Scientist: The binder covers a mostly loop-built surface of glutathione-specific gamma-glutamylcyclotransferase from Adineta ricciae, an aromatic patch bordered by charged side chains. The target is MVDIVQLDESLQLLNGLDESKRNIIVESIQRNNQISVFAYGSLLWNPIKYAEMEQNCILQGYKKGFFCEDFFYRGTFERKGLTLGLKEKSDSYVHGALLIAKDDKILDFLKAFAERETPATQDGRVMDIYKYDFIEVTRSGDGTPVYALTCIVNEESEFCVDIPETIKGQVSKMSQAEGRNGTNFEYLFSLAAKYKELNIKDTFTPTLDELCEKARLYQLPL

The starting minibinder, two helices joined by a long loop, is RRERLRELYRRFEAARDRIEKELGIDFVDEGPYSGLNSDDPELRAAFRELFDLVNEIRKEERALR

In silico complex, binder last:
């Protein structure tokens, strides 16, 4: 049986999980002896330790988009980049994967996840670009539901204010951004390459294809 | 004021570079927050300085809107 207090302490580091949600998650871990994270972005190629990946999972009622500014990995404060996020959209769905904690590694997994994603400090300072929720995800193989920790856009964040609405605007902003992990275009192309490798297709696919096409044209001399 | 903001940006970049080069943190592998709750007081102090700069930048950017 995993230590309830340590589970809750790890969950408190994730932005947006109030006490009621943390209690639901802890109860789910105790009942199922399992915890999962829904992966739709960089977790697909840089997964958390202590987990196994299950491909072909569907999150209904959300859409992908480049909804968040990035000043660290794919941009700077002076020339911020764009990163992928989820927003609610009733007629959309997200194709991704589940990262499922290995047997006997639930606490290790949650600690590693919390340290990587958005740890809160004791003085309450935290970057608030994203928030977390515990949302039903469907496994495509057998159609069974699994609740998973899911990263969604924090629309109240100041890092979600200057987001271009058009593909042309997004490509223009991405073209000017480079951060710690490389250019914003490299992020876009890595995402598209991974989606092709994993055969990820959802309501975002047409937009991603057009972004990549426009980005390639933007890089041409003429 | 944009000159103050550019100075804050430079200080942020320098603080981040120091964490990587002098303290041996690989931000790609360990993430941007790895030292905030570290048992090592030097790492905690360095990461606190980094994110104090983030908060000051947010304050200054807000003032310019």
């Amino acid at each position: 049986m995993v230590d309830i207090v340590q589970l809750d302490e790890s969950l408190q580091l994730l932005n947006g999980l109030d006490e009621s949600k943390r209690n639901i998650i802890v109860e789910s871990i105790q009942r199922n002896n399992q915890i999962s994270v829904f992966a739709y972005g960089s977790l697909l190629w840089n997964p958390i330790k202590y987990a196994e990946m299950e491909q072909n999972c569907i999150l209904q009622g959300y859409k992908k988009g480049f909804f968040c500014e990035d000043f660290f990995y794919r941009g700077t404060f002076e020339r911020k980049g764009l990163t992928l996020g989820l927003k609610e959209k009733s007629d959309s769905y997200v194709h991704g994967a589940l990262l499922i904690a290995k047997d006997d590694k639930i606490l290790d997994f949650l600690k590693a996840f919390a340290e990587r994603e958005t740890p809160a400090t004791q003085d309450g300072r935290v970057m608030d670009i994203y928030k977390y929720d515990f949302i039903e995800v469907t496994r495509s193989g057998d159609g069974t539901p699994v609740y998973a920790l899911t990263c969604i856009v924090n629309e109240e964040s100041e890092f979600c204010v200057d987001i271009p609405e058009t593909i042309k605007g997004q490509v223009s902003k991405m073209s000017q951004a480079e951060g710690r992990n490389g250019t914003n275009f490299e992020y876009l192309f890595s995402l598209a390459a991974k989606y092709k490798e994993l055969n990820i297709k959802d309501t975002f696919t047409p937009t991603l294809d057009e972004l990549c096409e426009k980005a390639r044209l933007y890089q041409l001399p003429l | 004021r944009r000159e103050r903001l550019r100075e804050l940006y430079r200080r942020f970049e320098a603080a981040r570079d120091r964490i990587e080069k002098e303290l041996g943190i690989d931000f790609v592998d360990e993430g941007p927050y790895s030292g905030l709750n570290s048992d090592d007081p030097e790492l905690r102090a360095a990461f606190r300085e980094l994110f104090d700069l983030v908060n000051e930048i947010r304050k200054e950017e807000r003032a310019l809107r």

Colleague: Structures and binding effects here are all computed rather than measured, and may be mistaken.

Scientist: In the first candidate, the edited binder residues are Glu20, which forms a salt bridge with target Arg180, and Tyr33, which rests on target Glu117, Thr118, Pro119 and Met127. What's p.Glu20Tyr+p.Tyr33Ile likely to do to binding?

Colleague: Likely diminish it, so the start remains the running best. Tyr20 lies against target Phe72 and Arg180 and hydrogen-bonds to Asn181, while Ile33 moves to target Phe72 and Tyr73. The pose shifts, breaking binder Phe27's backbone hydrogen bond to target Tyr73. Either edit could be responsible.

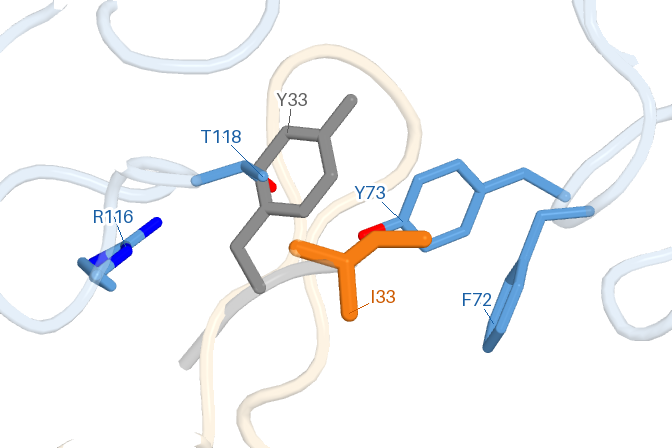
The p.Tyr33Ile edit near target Phe72, Tyr73, Arg116 and Thr118, with the old binder overlaid on the new pose, the old side chain gray, the new orange and target residues blue. In every panel, a dashed line is a polar contact in that particular model; the text goes by what most predictions agree on, which may be fewer bonds.

Scientist: Binder Arg16, in the first helix, lies against target Phe72 and Arg180. Characterise the effect of p.Arg16Met.

Colleague: Highly favourable: predicted binding improves greatly, and this becomes the running best. Methionine keeps both contacts, and binder Glu13 gains a salt bridge to target Arg180, though binder Asp52 loses one to target Arg125. Removing a positive charge beside Arg180 probably relieves repulsion while preserving nonpolar contact.

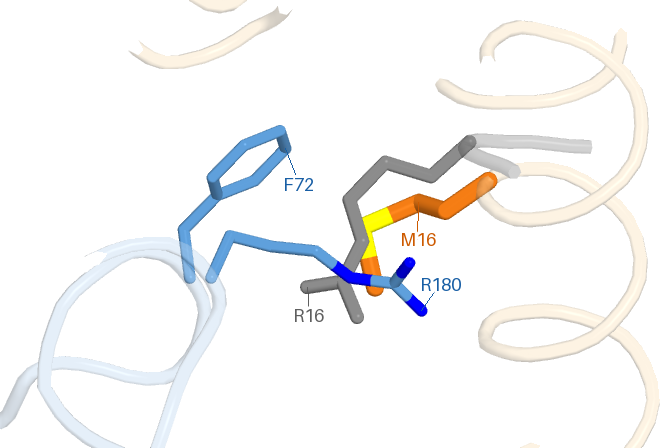
The p.Arg16Met edit with target Phe72 and Arg180.

Scientist: Nearby, binder Phe12 touches target Phe71, Phe72 and Phe77. I wonder whether p.Phe12Trp makes a weaker binder.

Colleague: Yes, much weaker in the predictions, so it is dropped. Tryptophan meets the same three rings, but binder Phe27 loses its hydrogen bond to target Tyr73. The extra bulk may disturb how the loop sits.

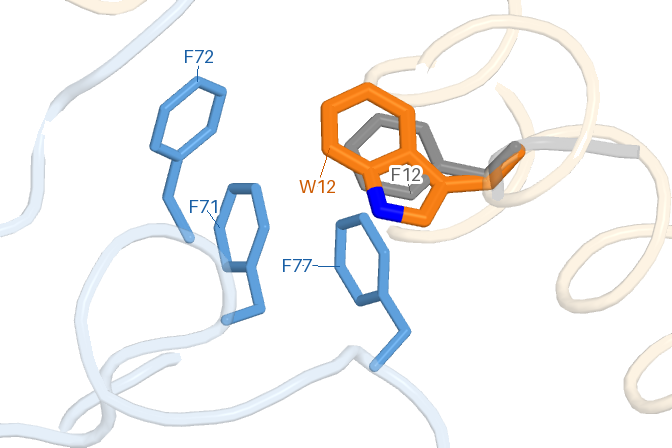
The p.Phe12Trp edit with target Phe71, Phe72 and Phe77.

Scientist: Binder Glu20 pairs with target Arg180, and Ile57, in the second helix, touches target Phe77. Would you expect p.Glu20Gln+p.Ile57Thr to loosen the hold?

Colleague: No, the predicted hold is about unchanged, and the running best stays. Gln20 hydrogen-bonds to target Arg180, and Thr57 still reaches target Phe77. Each seems to preserve enough of the old interaction, though their effects could offset each other.

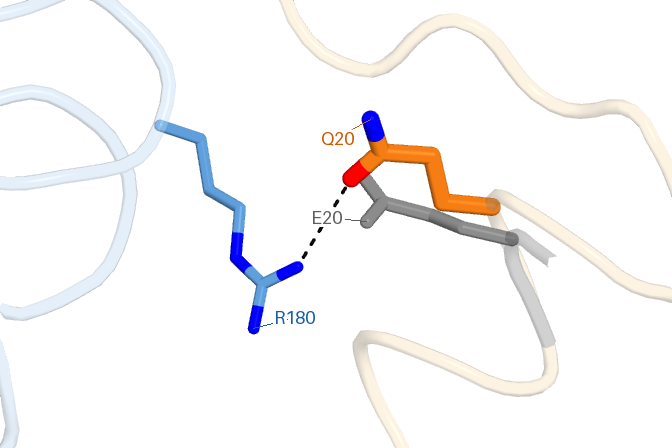
The p.Glu20Gln edit with target Arg180.

Scientist: Binder Glu13 has that salt bridge to target Arg180. Summarise the consequence of p.Glu13Asp.

Colleague: Reduced binding is predicted, so glutamate stays. Aspartate hardly reaches the arginine. It carries the same charge but is one carbon shorter, suggesting that reach matters.

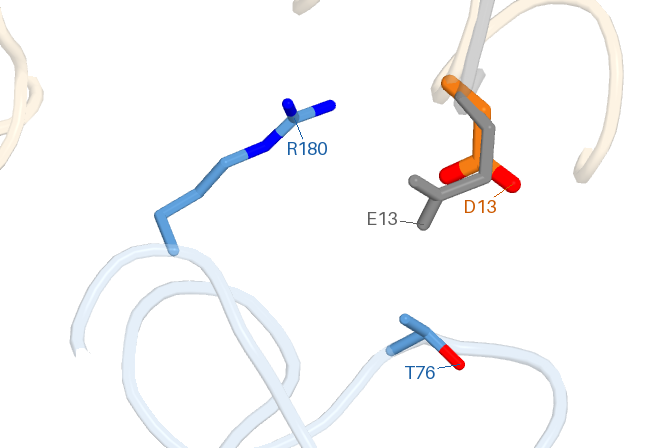
The p.Glu13Asp edit with target Thr76 and Arg180.

Scientist: Binder Val54, in the second helix, sits on target Phe71 and Phe77. Could p.Val54Ile cost some grip?

Colleague: No, the modelled grip stays much as before, and the edit isn't kept. Isoleucine retains both contacts and adds target Met127. There seems to be room for another carbon, but little reward.

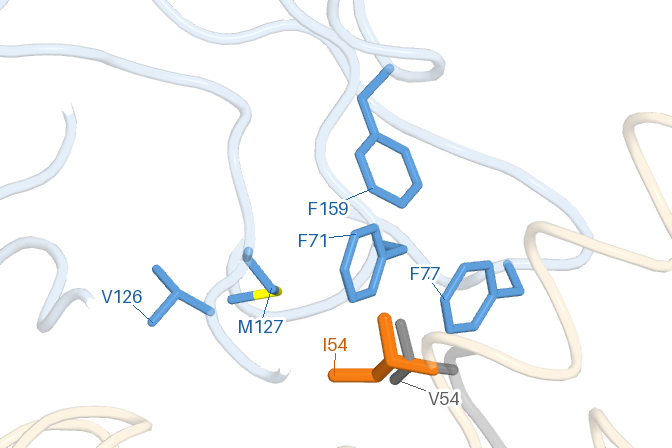
The p.Val54Ile edit with target Phe71, Phe77, Val126, Met127 and Phe159.

Scientist: On the same helix, binder Arg48 forms a salt bridge with target Asp123. What's p.Arg48Trp likely to do?

Colleague: Likely diminish binding, so arginine stays. Tryptophan leans on target Thr121 and Arg125, which apparently fails to repay the lost charge pairing.

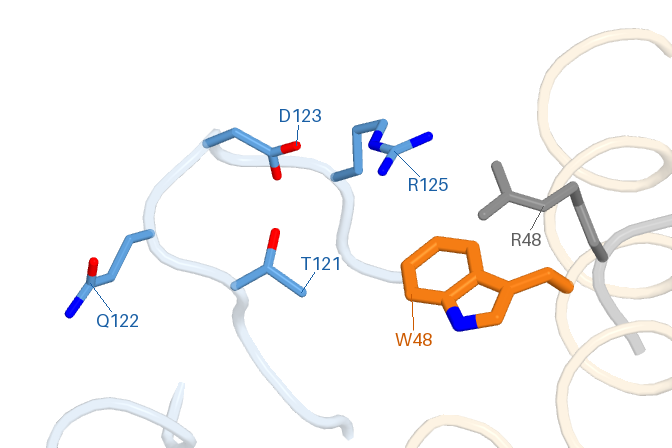
The p.Arg48Trp edit with target Thr121, Gln122, Asp123 and Arg125.

Scientist: In the binder's loop, Val28 touches target Asn181. Characterise the effect of p.Val28Glu.

Colleague: Unfavourable: predicted binding suffers, and valine stays. Glutamate still touches target Asn181 but gains no salt bridge. A charge may be costly here, where it sheds water without finding a partner.

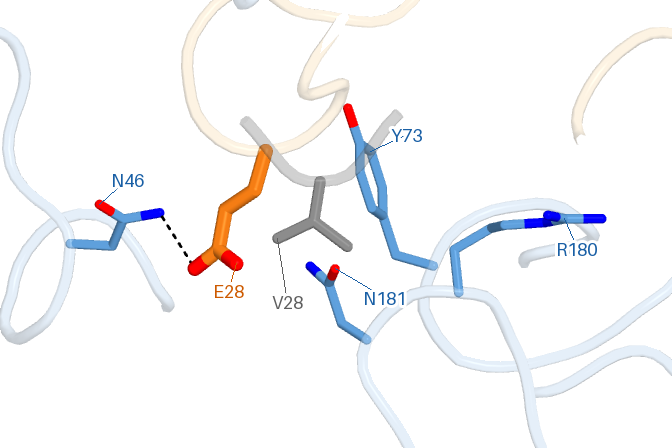
The p.Val28Glu edit with target Asn46, Tyr73, Arg180 and Asn181.

Scientist: Back to binder Glu13 and its pairing with target Arg180. Does p.Glu13Ala make a weaker binder?

Colleague: Yes, weaker as modelled, so it is set aside. Alanine has no charge and scarcely touches the arginine. Together with the aspartate result, this suggests the position needs both charge and length.

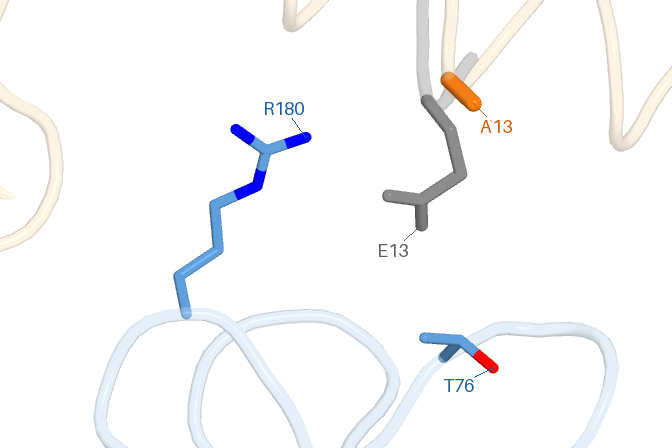
The p.Glu13Ala edit with target Thr76 and Arg180.

Scientist: Gly31, in the binder's loop, only grazes target Tyr73. Would you expect p.Gly31Leu to loosen the hold?

Colleague: Yes, it is predicted to loosen, so glycine stays. Leu31 touches target Arg116 and makes a backbone hydrogen bond to Tyr73, but binder Phe27 loses its own bond to that tyrosine, and binder Val28 leaves target Asn181. Glycine may permit a loop shape that leucine disfavours.

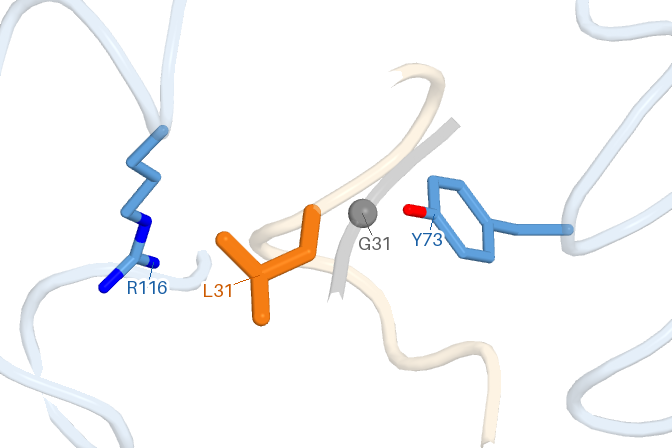
The p.Gly31Leu edit with target Tyr73 and Arg116.

Scientist: Binder Phe12 meets target Phe71, Phe72 and Phe77, while binder Tyr33 rests on target Thr118, Pro119 and Met127. Summarise the consequence of p.Phe12His+p.Tyr33Met.

Colleague: Enhanced binding is predicted, and both edits join Met16 in the running best. His12 keeps only target Phe77, and Met33 only target Met127. Elsewhere, binder Phe27 gains target Arg180, binder Pro32 gains target Met127, and binder Phe51 trades Met127 for target Asp123. Smaller side chains may let their neighbours settle, but neither edit can be credited alone.

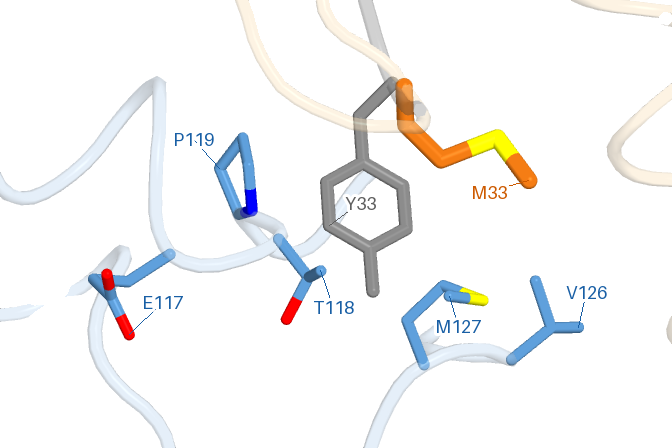
The p.Tyr33Met edit with target Glu117, Thr118, Pro119, Val126 and Met127.

Scientist: Binder Tyr9 lies on target Phe77 and Glu78, and binder His12 shares Phe77. Could p.Tyr9Arg+p.His12Gln cost some grip?

Colleague: Yes, the computed grip loosens sharply, and neither edit is kept. Both new residues keep the same neighbours, but binder Arg48 loses its bridge to target Asp123. Removing two rings from beside target Phe77 may spoil the fit, though the blame can't be divided.

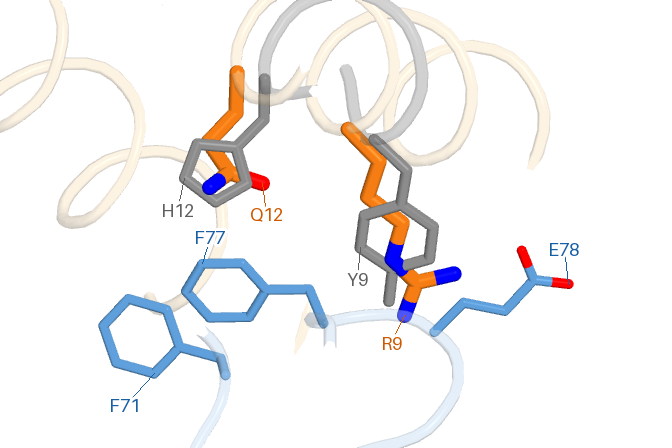
The p.Tyr9Arg+p.His12Gln edits with target Phe71, Phe77 and Glu78.

Scientist: Binder Val28 now touches target Tyr73 and Asn181. What's p.Val28Ile likely to do?

Colleague: Likely nothing much, so the running best stands. Isoleucine keeps target Asn181 but not Tyr73. Another branched, uncharged side chain seems acceptable here.

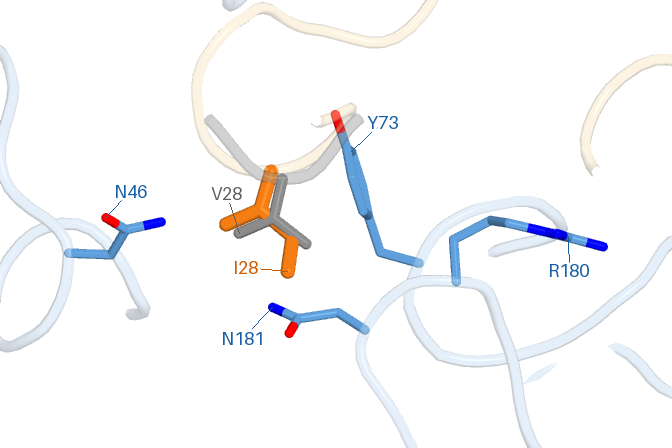
The p.Val28Ile edit with target Asn46, Tyr73, Arg180 and Asn181.

Scientist: Binder Pro32 nestles against target Phe72, Tyr73, Thr118 and Met127, and binder Arg48 pairs with target Asp123. Characterise the effect of p.Pro32Ala+p.Arg48Lys.

Colleague: Unfavourable: predicted binding suffers, and the pair is dropped. Ala32 adds a backbone hydrogen bond to target Tyr73 but loses Thr118 and Met127. Lys48, though still positive, finds no lasting partner. Either the lost proline packing or the lost salt bridge could explain it.

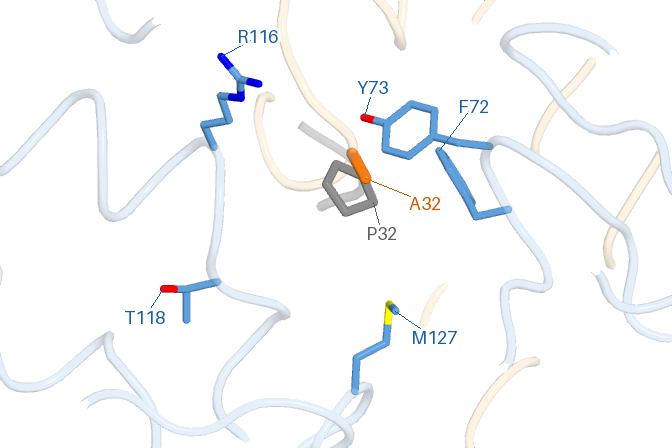
The p.Pro32Ala edit with target Phe72, Tyr73, Arg116, Thr118 and Met127.

Scientist: Leu36, in the binder's loop, touches target Thr121. I wonder whether p.Leu36Phe makes a weaker binder.

Colleague: Yes, far weaker by prediction, so leucine stays. Phenylalanine makes no stable target contact, and binder Pro32 and Met33 both lose target Met127. The ring probably fits poorly and unsettles the loop.

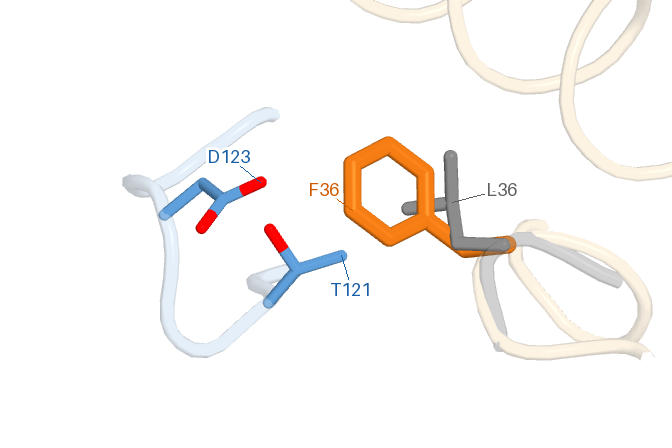
The p.Leu36Phe edit with target Thr121 and Asp123.

Scientist: Binder Arg58, in the second helix, touches target Phe77 and Phe159, hydrogen-bonds to the Val126 backbone, and forms salt bridges with Asp128 and Glu158. Would you expect p.Arg58Ile to loosen the hold?

Colleague: Yes, the modelled hold loosens, and arginine stays. Isoleucine touches target Phe77, Val126 and Phe159 but cannot make those polar bonds. The site seems to suit a long chain with a positive tip.

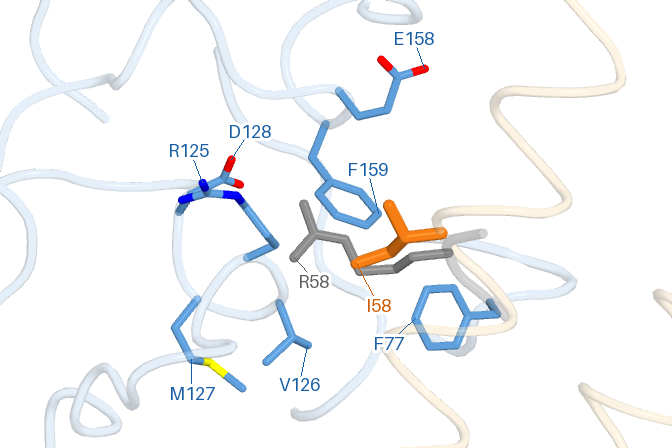
The p.Arg58Ile edit with target Phe77, Arg125, Val126, Met127, Asp128, Glu158 and Phe159.

Scientist: Binder Arg58 has that same network, while Glu30, in the binder's loop, only brushes target Glu115 and Arg116. Summarise the consequence of p.Glu30Leu+p.Arg58Ile.

Colleague: Greatly reduced binding is predicted, so neither is kept. Leu30 merely grazes target Tyr73, and Ile58 retains only target Phe159. The drop exceeds that for p.Arg58Ile alone, suggesting p.Glu30Leu adds harm in this pairing, though its sparse contacts don't explain why.

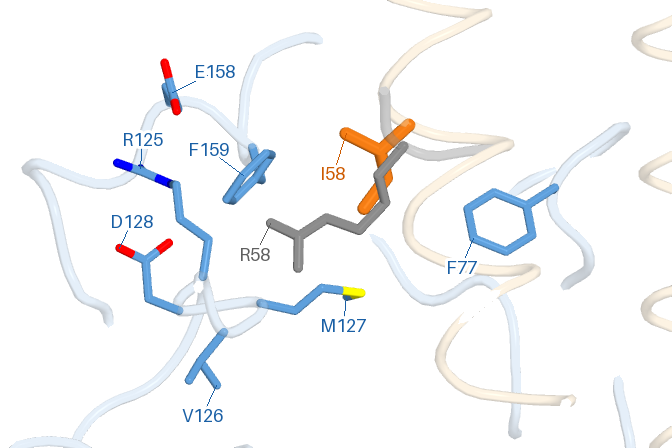
The p.Arg58Ile edit with target Phe77, Arg125, Val126, Met127, Asp128, Glu158 and Phe159.

Scientist: Binder Val28 still rests on target Tyr73 and Asn181. Could p.Val28Lys cost some grip?

Colleague: Yes, the predicted grip loosens greatly, and valine stays. Lysine keeps only target Asn181, and binder Phe27 loses its hydrogen bond to target Tyr73. With glutamate also unfavourable and isoleucine tolerated, this position appears to dislike charge of either sign.

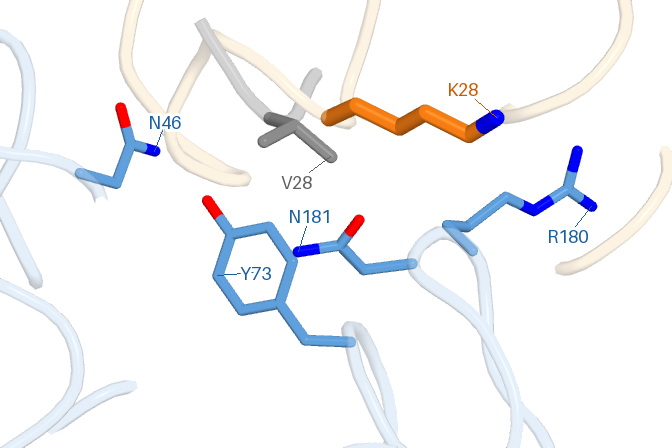
The p.Val28Lys edit with target Asn46, Tyr73, Arg180 and Asn181.

Scientist: Which design is best overall?

Colleague: The one carrying p.Phe12His+p.Arg16Met+p.Tyr33Met, predicted to bind far better than the start, with a confidently modelled interface. Its sequence is RRERLRELYRRHEAAMDRIEKELGIDFVDEGPMSGLNSDDPELRAAFRELFDLVNEIRKEERALR

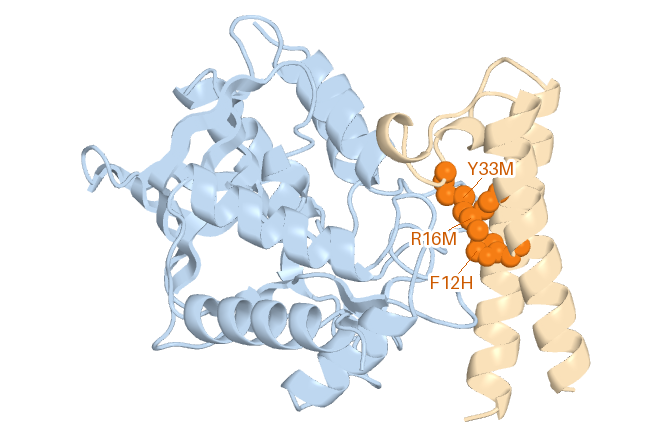
The whole final complex, with the target pale blue, the binder pale orange and side chains that differ from the start as orange spheres.

Scientist: So what does this target want from a binder?

Colleague: Around target Arg180, the predictions favour uncharged Met16 and the binder's acids Glu13, Asp17 and Glu20, with glutamate's full reach at position 13. Over target Phe71, Phe72, Tyr73 and Phe77, they favour a snug cover from binder Tyr9, His12, Phe27, Pro32, Val54 and Ile57, with His12 supported only alongside Met33 on target Met127. In the binder's loop, they favour a branched nonpolar residue at 28, glycine at 31 and leucine at 36. Facing the target's acids, they favour binder Arg48 for Asp123 and Arg58 for Asp128 and Glu158.

They argue against bulkier rings at binder positions 12 and 36, charge at 28, a positive residue at 16, and trading the salt bridges at 48 and 58 for nonpolar contact.